Nanobody variants against a bacterial DNA alkylation repair protein

The target is a DNA alkylation repair protein from Gliamilella; the sequence shown may be a single domain of it.

Target, numbered sequentially from its first residue: MREKIRKELEIIAEENYRIFAAKLIPNIDNFLGVRLPKLRKIAKKIVQLDYEYYLAMDNHLYFEEVMLQGMIIGEIKLPWTERSRYVKQFISKIDNWSVC

Starting nanobody, also numbered sequentially: QVQLVESGGGSVQAGGSLRLSCAASGKTDSKYTVGWFRQAPGKEREGVAALSTYDGSTYYADSVKGRFTVSLDNAKNTVYLQMNSLKPEDTALYYCAADGIVLFFSLKPDDYDYWGQGTQVTVSA

The two are predicted to dock like this:
């Protein structure tokens, strides 16, 4: 799953958008240049397929992969008790990636 | 910025065949997915088949598997839907649509940004 989604992101990335958007986000690393509507489509598909499997993996090579995880958590229709587990796991991963 | 034009619709007896064409023009140097959709009177638009222009991969709705085949002619930038063993239940307005997701694509109409005008297919009992 991760490798297929990562390849999709690389294919649909736009260099002109990457250059433009990078001016608006200071110190961004590993930004491919995938437009937000396309990221949202991918996130919705992951929610319908297997979001637990995707969120359990370490998906942070590209900035867009971090964004996808946040979008997926926002799309999941679960009670707060279940959703808070995913939010806590996501924040923990971000803290680890930031230390690196 | 992709324009899509369907053709090949018409009337046919049950058990017959038709081939629909979806010609794409405009900015066609990017890879995309072409989906075929249909809408019968009083029903919601449903996905029939899809093809990625990136790797040629295809996906079919269960209701048409084994009867319908989607294919691509790169030289003409045209996607075909070959419909065999047609049934009266296949009567609908058929659309082609395009989307920029090329590996992780679907048969959901909401995922497609560009649409053709539609071509009518009528299958008589």
């Amino acid at each position: 799953m991760r490798e297929k989604i990562r390849k999709e992101l690389e294919i649909i990335a736009e260099e002109n958008y990457r250059i433009f958007a990078a001016k608006l986000i200071p110190n961004i690393d590993n930004f491919l240049g995938v437009r937000l509507p396309k990221l949202r489509k991918i996130a919705k598909k992951i929610v319908q397929l297997d979001y637990e499997y995707y969120l359990a993996m370490d998906n942070h090579l590209y900035f867009e992969e971090v964004m996808l995880q946040g979008m997926i958590i926002g799309e999941i229709k679960l009670p707060w008790t279940e959703r808070s587990r995913y939010v806590k796991q996501f924040i923990s991963k971000i803290d680890n990636w930031s230390v690196c | 910025q992709v324009q899509l034009v369907e053709s090949g619709g018409g009337s046919v007896q049950a058990g017959g065949s038709l081939r629909l064409s979806c010609a794409a023009s405009g900015k066609t140097d990017s890879k995309y997915t072409v989906g075929w959709f249909r809408q019968a009177p009083g029903k919601e638009r449903e996905g029939v088949a899809a093809l990625s222009t990136y790797d040629g991969s295809t996906y079919y709705a269960d209701s048409v598997k084994g009867r319908f085949t989607v294919s691509l002619d790169n030289a003409k930038n045209t996607v075909y839907l070959q419909m065999n063993s047609l049934k009266p239940e296949d009567t609908a307005l058929y659309y082609c649509a395009a989307d920029g997701i090329v590996l992780f694509f679907s048969l959901k109409p909401d995922d497609y940004d560009y649409w053709g005008q539609g071509t009518q297919v009528t299958v008589s009992a």

Every structure and every outcome described here is computed; none has been measured in a laboratory.

1. What happens with tryptophan in place of Tyr54, in the binder's CDR2 loop, together with glutamine in place of Asp113, in its CDR3 loop? Prediction: the variant comes out behind the parent, which here is the starting design. Tyr54 lies against the target's Lys7 and Ile11, and Trp54 does the same. Asp113 forms a salt bridge with the target's Lys41, while Gln113 has no steady target contact. The likelier cause is therefore the lost negative charge at 113, though the pair was not separated. The parent is unchanged.

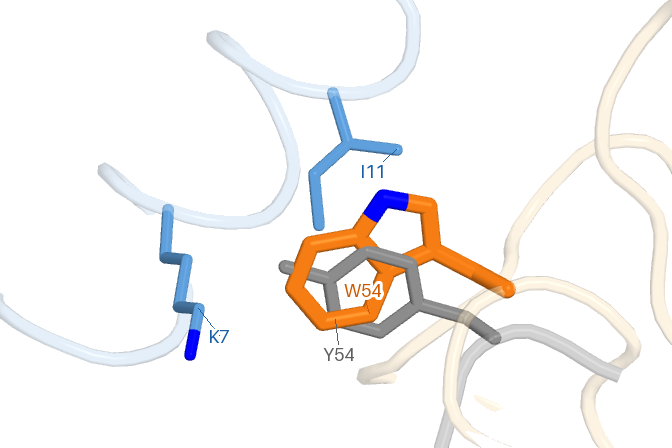
Tyr54 (gray) and the tryptophan that replaces it (orange), with the target's Lys7 and Ile11 in blue. Throughout, dashed lines are the polar contacts of just the one model drawn; some don't hold up in repeat predictions, and the text doesn't count them.

2. Do methionine in place of Ile101 and tyrosine in place of Asp111, both in CDR3, help or hurt? Prediction: the two substitutions together are deleterious. In the parent, Ile101 sits among the target's Glu8, Lys38, Lys41 and Ile42. Asp111 makes a backbone hydrogen bond to Lys41 and a salt bridge with Lys45. The variant's placement is too uncertain for its new contacts to be read. Methionine is also greasy, but longer and more flexible than isoleucine, which may suit this spot less well. The parent stays.

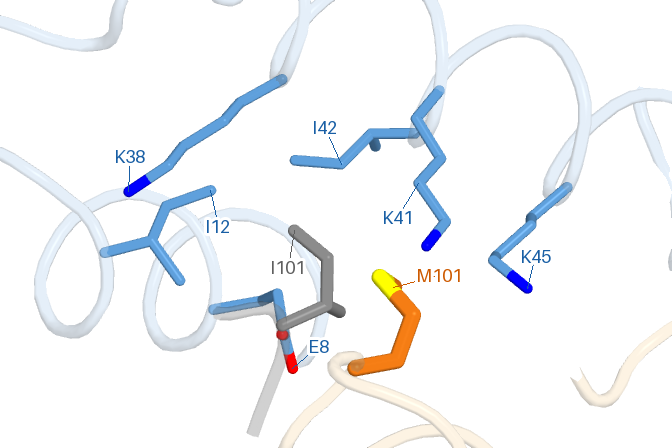
Methionine in place of Ile101, with the target's Glu8, Lys38, Lys41 and Ile42 among the residues drawn.

3. How does the binder respond to tyrosine in place of Leu103 and aspartate in place of Ser106, two more CDR3 positions? Prediction: the change is neutral overall. Leu103 touches the target's Lys4, Lys7, Glu8 and Ile11 and makes a backbone hydrogen bond to Glu8; Tyr103 keeps all of this. Ser106 has only a slight contact with Lys45, whereas Asp106 forms a salt bridge with it. Elsewhere, the binder's Asp29 gains a salt bridge with Lys38, and its Asp99 now touches Lys41. These extra charge contacts bring no predicted gain, and the contacts do not say why. The parent is kept.

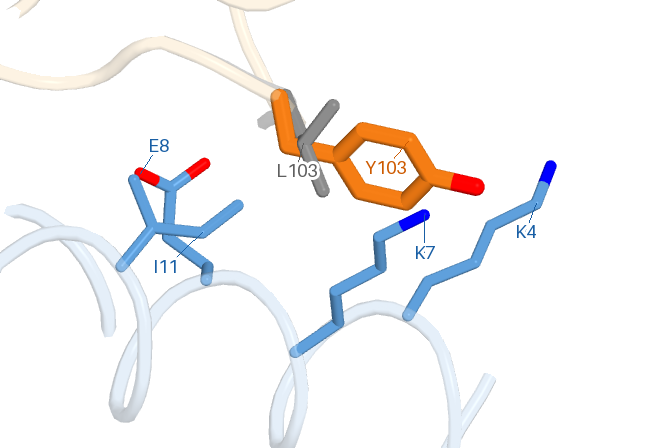
Tyrosine in place of Leu103, with the target's Lys4, Lys7, Glu8 and Ile11.

4. Can leucine stand in for both Phe104 and Asp113 in CDR3? Prediction: this variant is expected to destabilize the complex. Phe104 rests on the target's Lys4 and Lys45 and makes a backbone hydrogen bond to Glu8, while Asp113 holds its salt bridge with Lys41. No reliable placement is available for the two leucines. Leucine cannot carry the charge that pairs with Lys41, which is one plausible reason, but the double substitution leaves the share of each position open. The parent remains as it was.

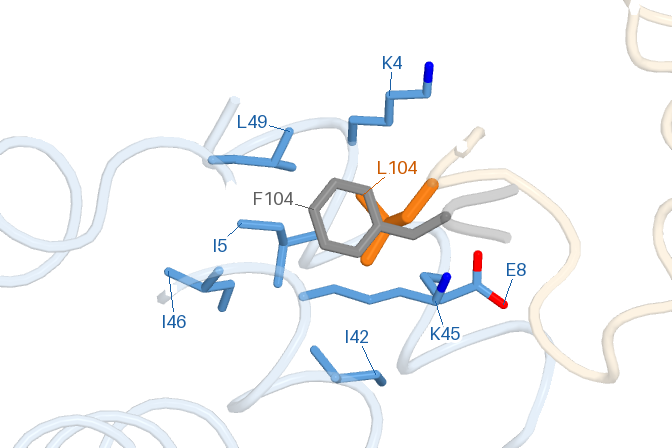
Leucine in place of Phe104, with Lys4, Ile5, Glu8, Lys45 and Leu49 among the target residues drawn.

5. What if Ile101 becomes glutamate and Asp111 becomes asparagine? Prediction: the modelled interaction gets weaker. Ile101 is the greasy side chain lying among Glu8, Lys38, Lys41 and Ile42 of the target; Asp111 contributes a backbone hydrogen bond to Lys41 and a salt bridge with Lys45. The variant's contacts cannot be read with confidence. A charged glutamate probably fits poorly beside the target's Ile42 and its like-charged Glu8, despite the lysines nearby. The parent carries on.

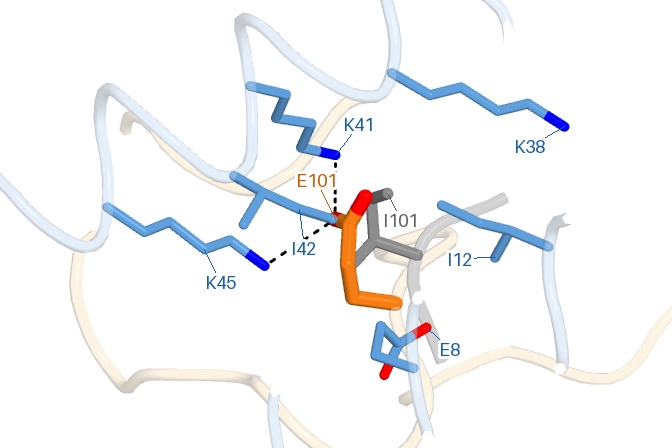
Glutamate in place of Ile101, with the target's Glu8, Lys38, Lys41 and Ile42 among the residues drawn.

6. What do glutamate in place of Asp99 and aspartate in place of Gly100 do at the start of CDR3? Prediction: the variant comes out ahead, and it becomes the parent. Asp99 forms a salt bridge with the target's Lys41; the longer Glu99 forms one with Lys45 instead. Gly100 only grazes Glu8, Ile12 and Lys38, while Asp100 lies against Lys38 and forms a salt bridge with it. Leu103 gains a backbone hydrogen bond to Lys4, and Phe104 loses its own to Glu8. Added negative charge facing lysines is a reasonable explanation, but the two substitutions are not separated.

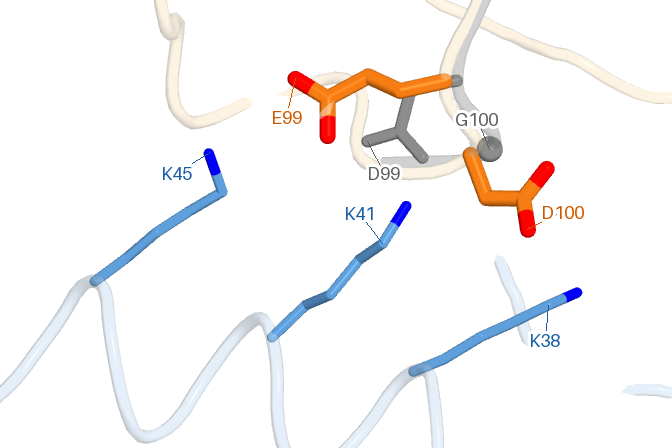
Glutamate in place of Asp99 and aspartate in place of Gly100, with the target's Lys38, Lys41 and Lys45.

7. With Asp100 now in the parent, what follows from glutamine in its place and isoleucine in place of Ser106? Prediction: strongly deleterious. Gln100 still touches the target's Lys38 but no longer has the salt bridge that Asp100 makes. Ile106 gains contacts with Lys45, Gln48 and Leu49, where Ser106 has only a slight one with Lys45. Phe104 also loses its contact with Glu8. The missing charge at 100 may matter, and the new contacts at 106 evidently do not compensate. The parent is retained.

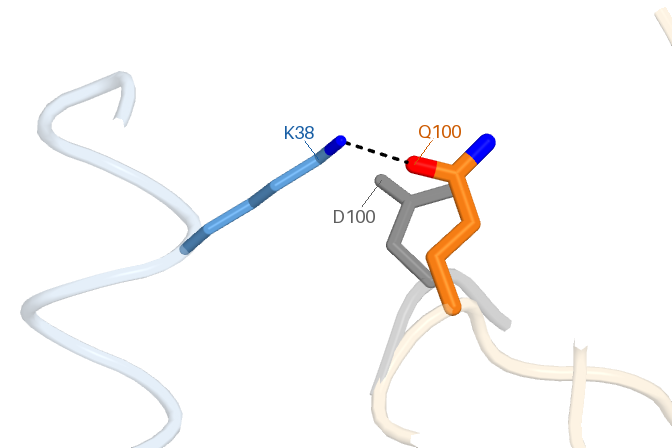
Glutamine in place of Asp100, with the target's Lys38.

8. Are phenylalanine in place of Tyr54 and leucine in place of Phe104 tolerated together? Prediction: yes, the result is about level with the parent. Tyr54 touches the target's Lys7 and Ile11; Phe54 keeps only Ile11. Phe104 now lies against Lys4, Ile5, Glu8 and Leu49. Leu104 gives up Leu49 but adds backbone hydrogen bonds to Glu8 and Lys45, and Asp100 gains a salt bridge with Lys41. Both replacements are still greasy, which may be why little changes. The parent does not change.

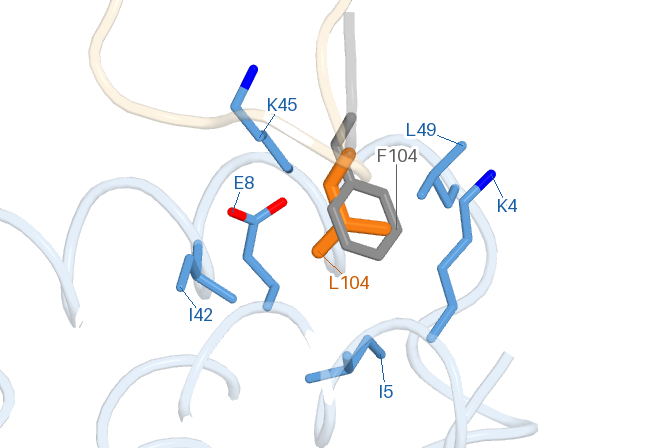
Leucine in place of Phe104, with Lys4, Ile5, Glu8, Lys45 and Leu49 among the target residues drawn.

9. How much depends on the side chain at position 54, if glycine replaces Tyr54 and nothing else changes? Prediction: a great deal, as the variant falls far behind. Tyr54 covers the target's Lys7 and Ile11, and Gly54 has no steady target contact. Phe104 picks up a backbone hydrogen bond to Glu8, which does not make up for the loss. Because this is a single substitution, the drop belongs to position 54, most simply through the missing aromatic ring. The parent holds.

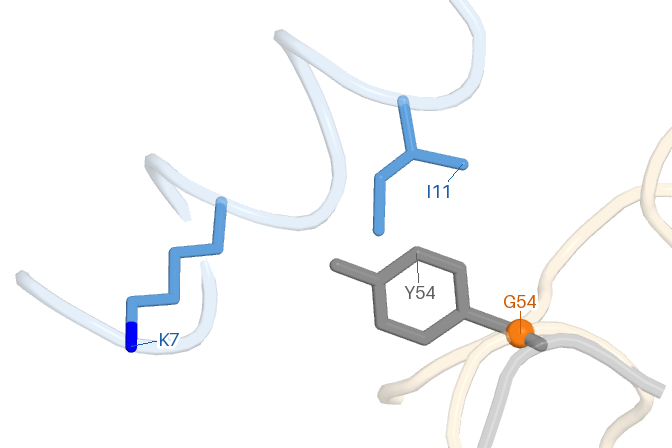
Glycine in place of Tyr54, with the target's Lys7 and Ile11.

10. Does a polar side chain work at position 104, with glutamine alone in place of Phe104? Prediction: the substitution is deleterious. Phe104 lies against the target's Lys4, Ile5, Glu8 and Leu49. Gln104 keeps only Ile5 from that set, although it gains a backbone hydrogen bond to Glu8. A polar chain is probably a poor substitute for a large greasy one beside Ile5 and Leu49. The parent is not replaced.

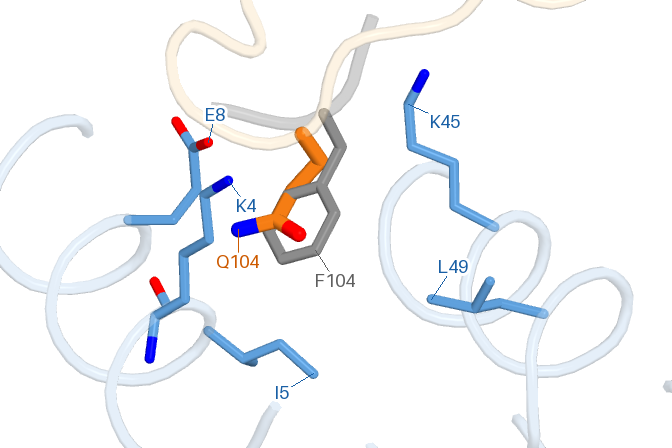
Glutamine in place of Phe104, with the target's Lys4, Ile5, Glu8, Lys45 and Leu49.

11. What does proline do in place of Phe105, the neighboring CDR3 residue? Prediction: it is beneficial, and the variant becomes the parent. Neither Phe105 nor Pro105 has a steady contact with the target, and no other contact is seen to change. The contacts therefore do not explain the gain. Proline does stiffen a backbone, so an effect on the loop's shape is possible, but nothing here shows it.

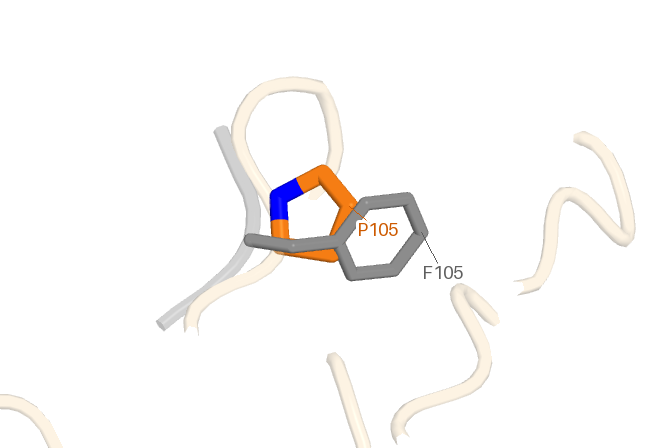
Proline in place of Phe105, with no target residue close enough to be drawn.

12. Is the charge of Asp111 needed, if alanine alone takes its place? Prediction: apparently not; the outcome is neutral. Asp111 makes a backbone hydrogen bond to the target's Lys41 and a salt bridge with Lys45. Ala111 keeps the first and loses the second, while the binder's Lys108 gains contact with Gln48. The kept backbone bond may be worth more than the charge pair at this position. The parent stays in place.

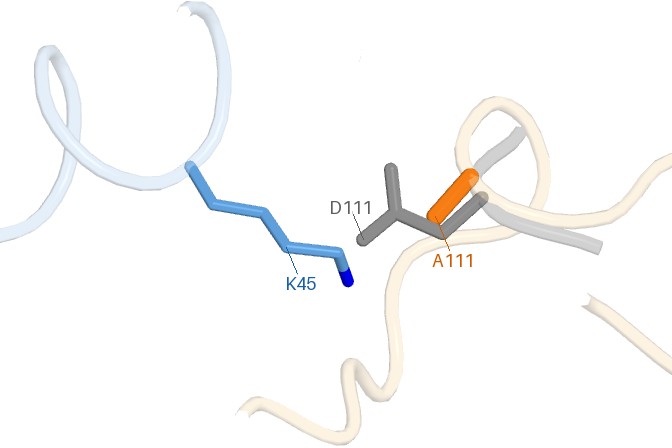
Alanine in place of Asp111, with the target's Lys45.

13. What do aspartate in place of Tyr59, in CDR2, and proline in place of Asp111 do together? Prediction: they are expected to stabilize the complex, and the variant becomes the parent. Position 59 has no steady target contact before or after. Pro111 keeps the backbone hydrogen bond to Lys41 and swaps the salt bridge with Lys45 for contacts along Lys41 and Lys45. Asp100 gains a salt bridge with Lys41 as Glu99 loses one. The new contacts at 111 may contribute, but Asp59 cannot be ruled out as a source of the gain.

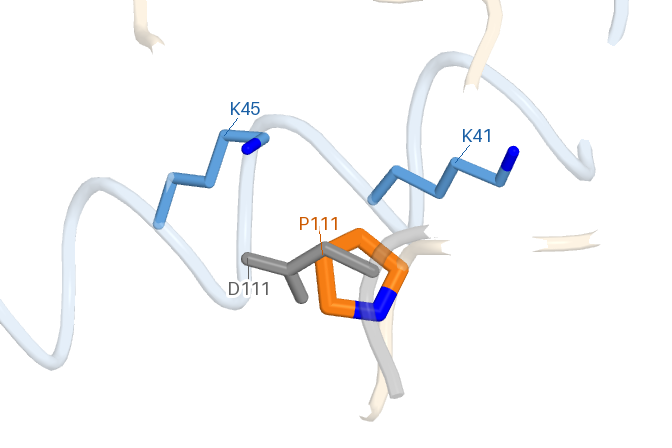
Proline in place of Asp111, with the target's Lys41 and Lys45.

14. How does the new parent take tyrosine in place of Asp100 and threonine in place of Ile101? Prediction: the modelled interaction gets much weaker. Asp100 touches the target's Lys38 and forms a salt bridge with Lys41; Ile101 lies among Glu8, Lys41, Ile42 and Lys45. The variant's own placement is unreliable. Tyrosine lacks aspartate's charge, and threonine is more polar than isoleucine, so either change could be responsible. The parent is left alone.

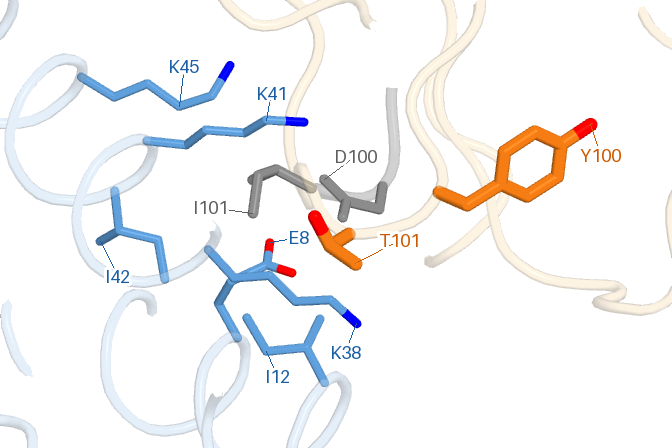
Tyrosine in place of Asp100 and threonine in place of Ile101, laid onto the earlier design's pose, with the target's Glu8, Lys38, Lys41, Ile42 and Lys45 among the residues drawn.

15. What becomes of the middle of CDR3 with tyrosine in place of Val102 and asparagine in place of Leu103? Prediction: the variant comes out far behind. Val102 touches the target's Ile11 and makes a backbone hydrogen bond to Glu8. Leu103 makes backbone hydrogen bonds to Lys4 and Glu8 and touches Lys4, Lys7, Glu8 and Ile11. None of the variant's contacts can be trusted. Tyrosine at 103 was neutral earlier, so a polar asparagine may be the problem there, but the bulkier residue at 102 is equally suspect. The parent endures.

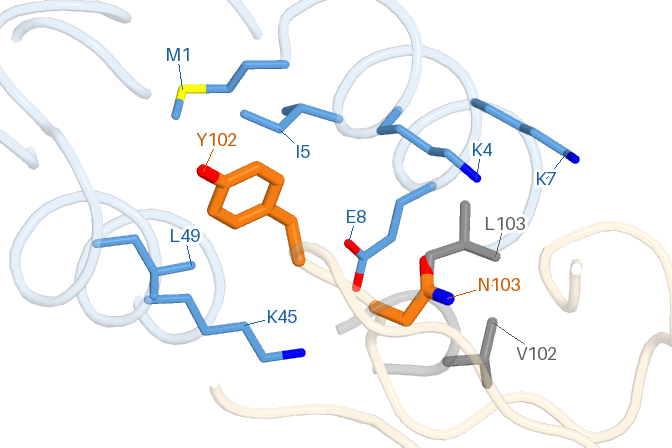
Tyrosine in place of Val102 and asparagine in place of Leu103, with Lys4, Lys7 and Glu8 among the target residues drawn.

16. And arginine in place of Val102, with glutamine in place of Phe104? Prediction: strongly destabilizing. Val102 has its contact with the target's Ile11 and its backbone bond to Glu8. Phe104 touches Lys4, Ile5, Glu8, Lys45 and Leu49 and makes a backbone hydrogen bond to Lys45. The variant's placement is not dependable. Glutamine at 104 was already unfavorable alone, and a positive arginine probably suits a lysine-rich surface badly. The parent survives.

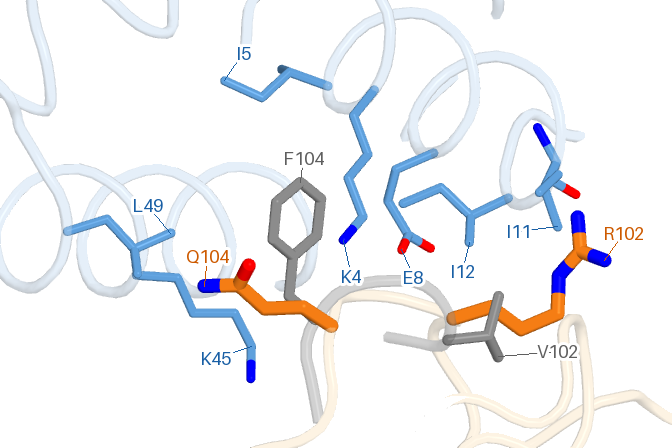
Arginine in place of Val102 and glutamine in place of Phe104, laid onto the earlier design's pose, with Lys4, Ile5, Glu8, Ile11 and Leu49 among the target residues drawn.

17. Is a smaller greasy residue enough at 104, with valine in place of Phe104 and serine in place of Asp113? Prediction: this pair is highly deleterious. Phe104 spans the target's Lys4, Ile5, Glu8, Lys45 and Leu49, and Asp113 has its salt bridge with Lys41. The new contacts cannot be read reliably. Valine fills less space than phenylalanine and serine carries no charge, so both changes are candidates. The parent still stands.

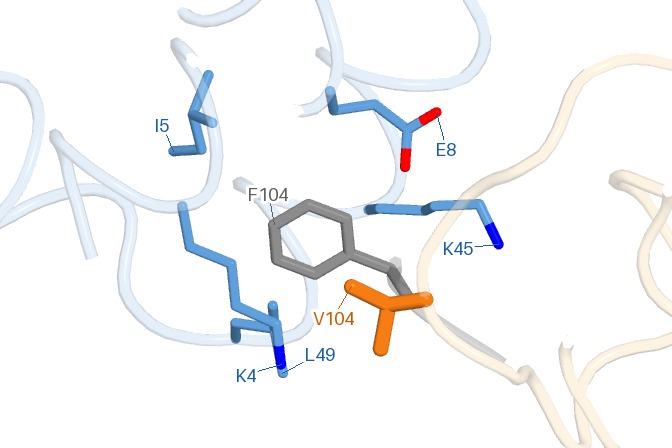
Valine in place of Phe104, laid onto the earlier design's pose, with the target's Lys4, Ile5, Glu8, Lys45 and Leu49.

18. Does tyrosine work in place of Pro111? Prediction: it is neutral, and the parent is kept. Pro111 makes a backbone hydrogen bond to the target's Lys41 and touches Lys41 and Lys45. Tyr111 keeps all of that and also reaches Lys44. Glu99 gains a salt bridge with Lys41, while Phe104 loses its contact with Lys45. Gains and losses may roughly cancel.

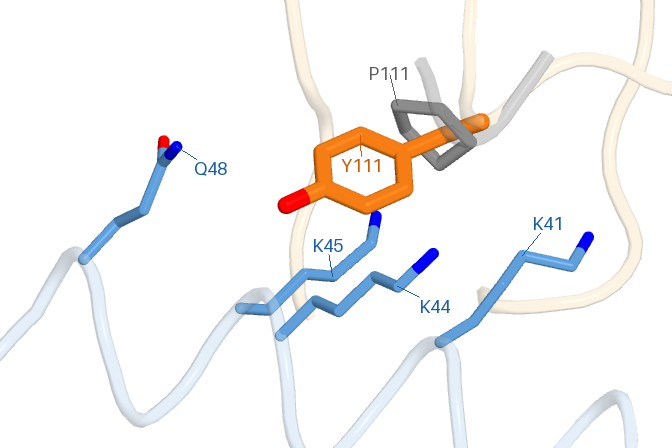
Tyrosine in place of Pro111, with the target's Lys41, Lys44, Lys45 and Gln48.

The best design is the parent from variant 13. It carries Asp59, Glu99, Asp100, Pro105 and Pro111, and is predicted to be far better than the starting nanobody, with moderate confidence in its modelled interface.

Final nanobody: QVQLVESGGGSVQAGGSLRLSCAASGKTDSKYTVGWFRQAPGKEREGVAALSTYDGSTDYADSVKGRFTVSLDNAKNTVYLQMNSLKPEDTALYYCAAEDIVLFPSLKPDPYDYWGQGTQVTVSA

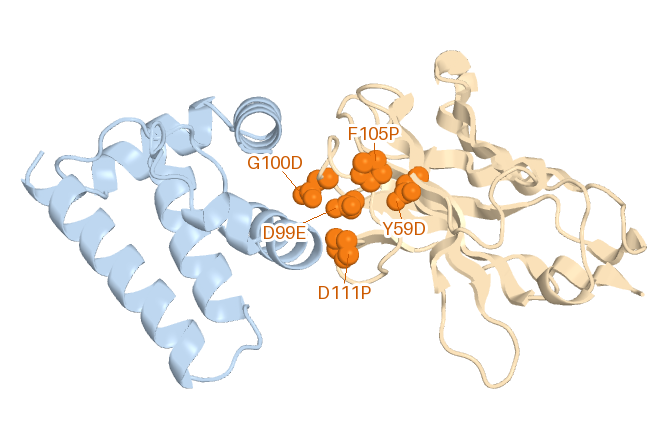
The whole final complex, target in pale blue and binder in pale orange, with the side chains that differ from the start as orange spheres.

What this target wants from a binder

The target's site is a helical surface rich in lysines, with greasy patches around Ile5, Ile11, Ile42 and Leu49. The predictions favor a binder that answers both features, mostly through CDR3.

For the lysines, they favor negative charge at binder positions 99, 100 and 113. Glu99 and Asp100 arrived together with a gain, and each variant that removed the charge at 100 or 113 came out behind. Every one of those losses involved a second substitution, so the evidence is suggestive. Charge is not useful everywhere: at 111 it proved dispensable, with alanine and later tyrosine neutral, and proline part of a gain.

For the greasy patches, the clearest evidence is at 54 and 104. Position 54 needs a side chain, preferably aromatic: glycine alone was very costly, while phenylalanine was tolerated in a pair. Position 104 favors a large greasy residue. Glutamine alone was unfavorable; leucine was neutral in one pair and part of a loss in another.

Isoleucine at 101 and valine at 102 are best left alone, since every variant that changed them fell behind, though always in pairs. Position 103 accepted tyrosine, but asparagine was part of a large loss.

Finally, residues without target contact can still matter. Proline at 105 was favorable by itself for reasons the contacts do not reveal, and aspartate at 59 came with a gain it may or may not have caused.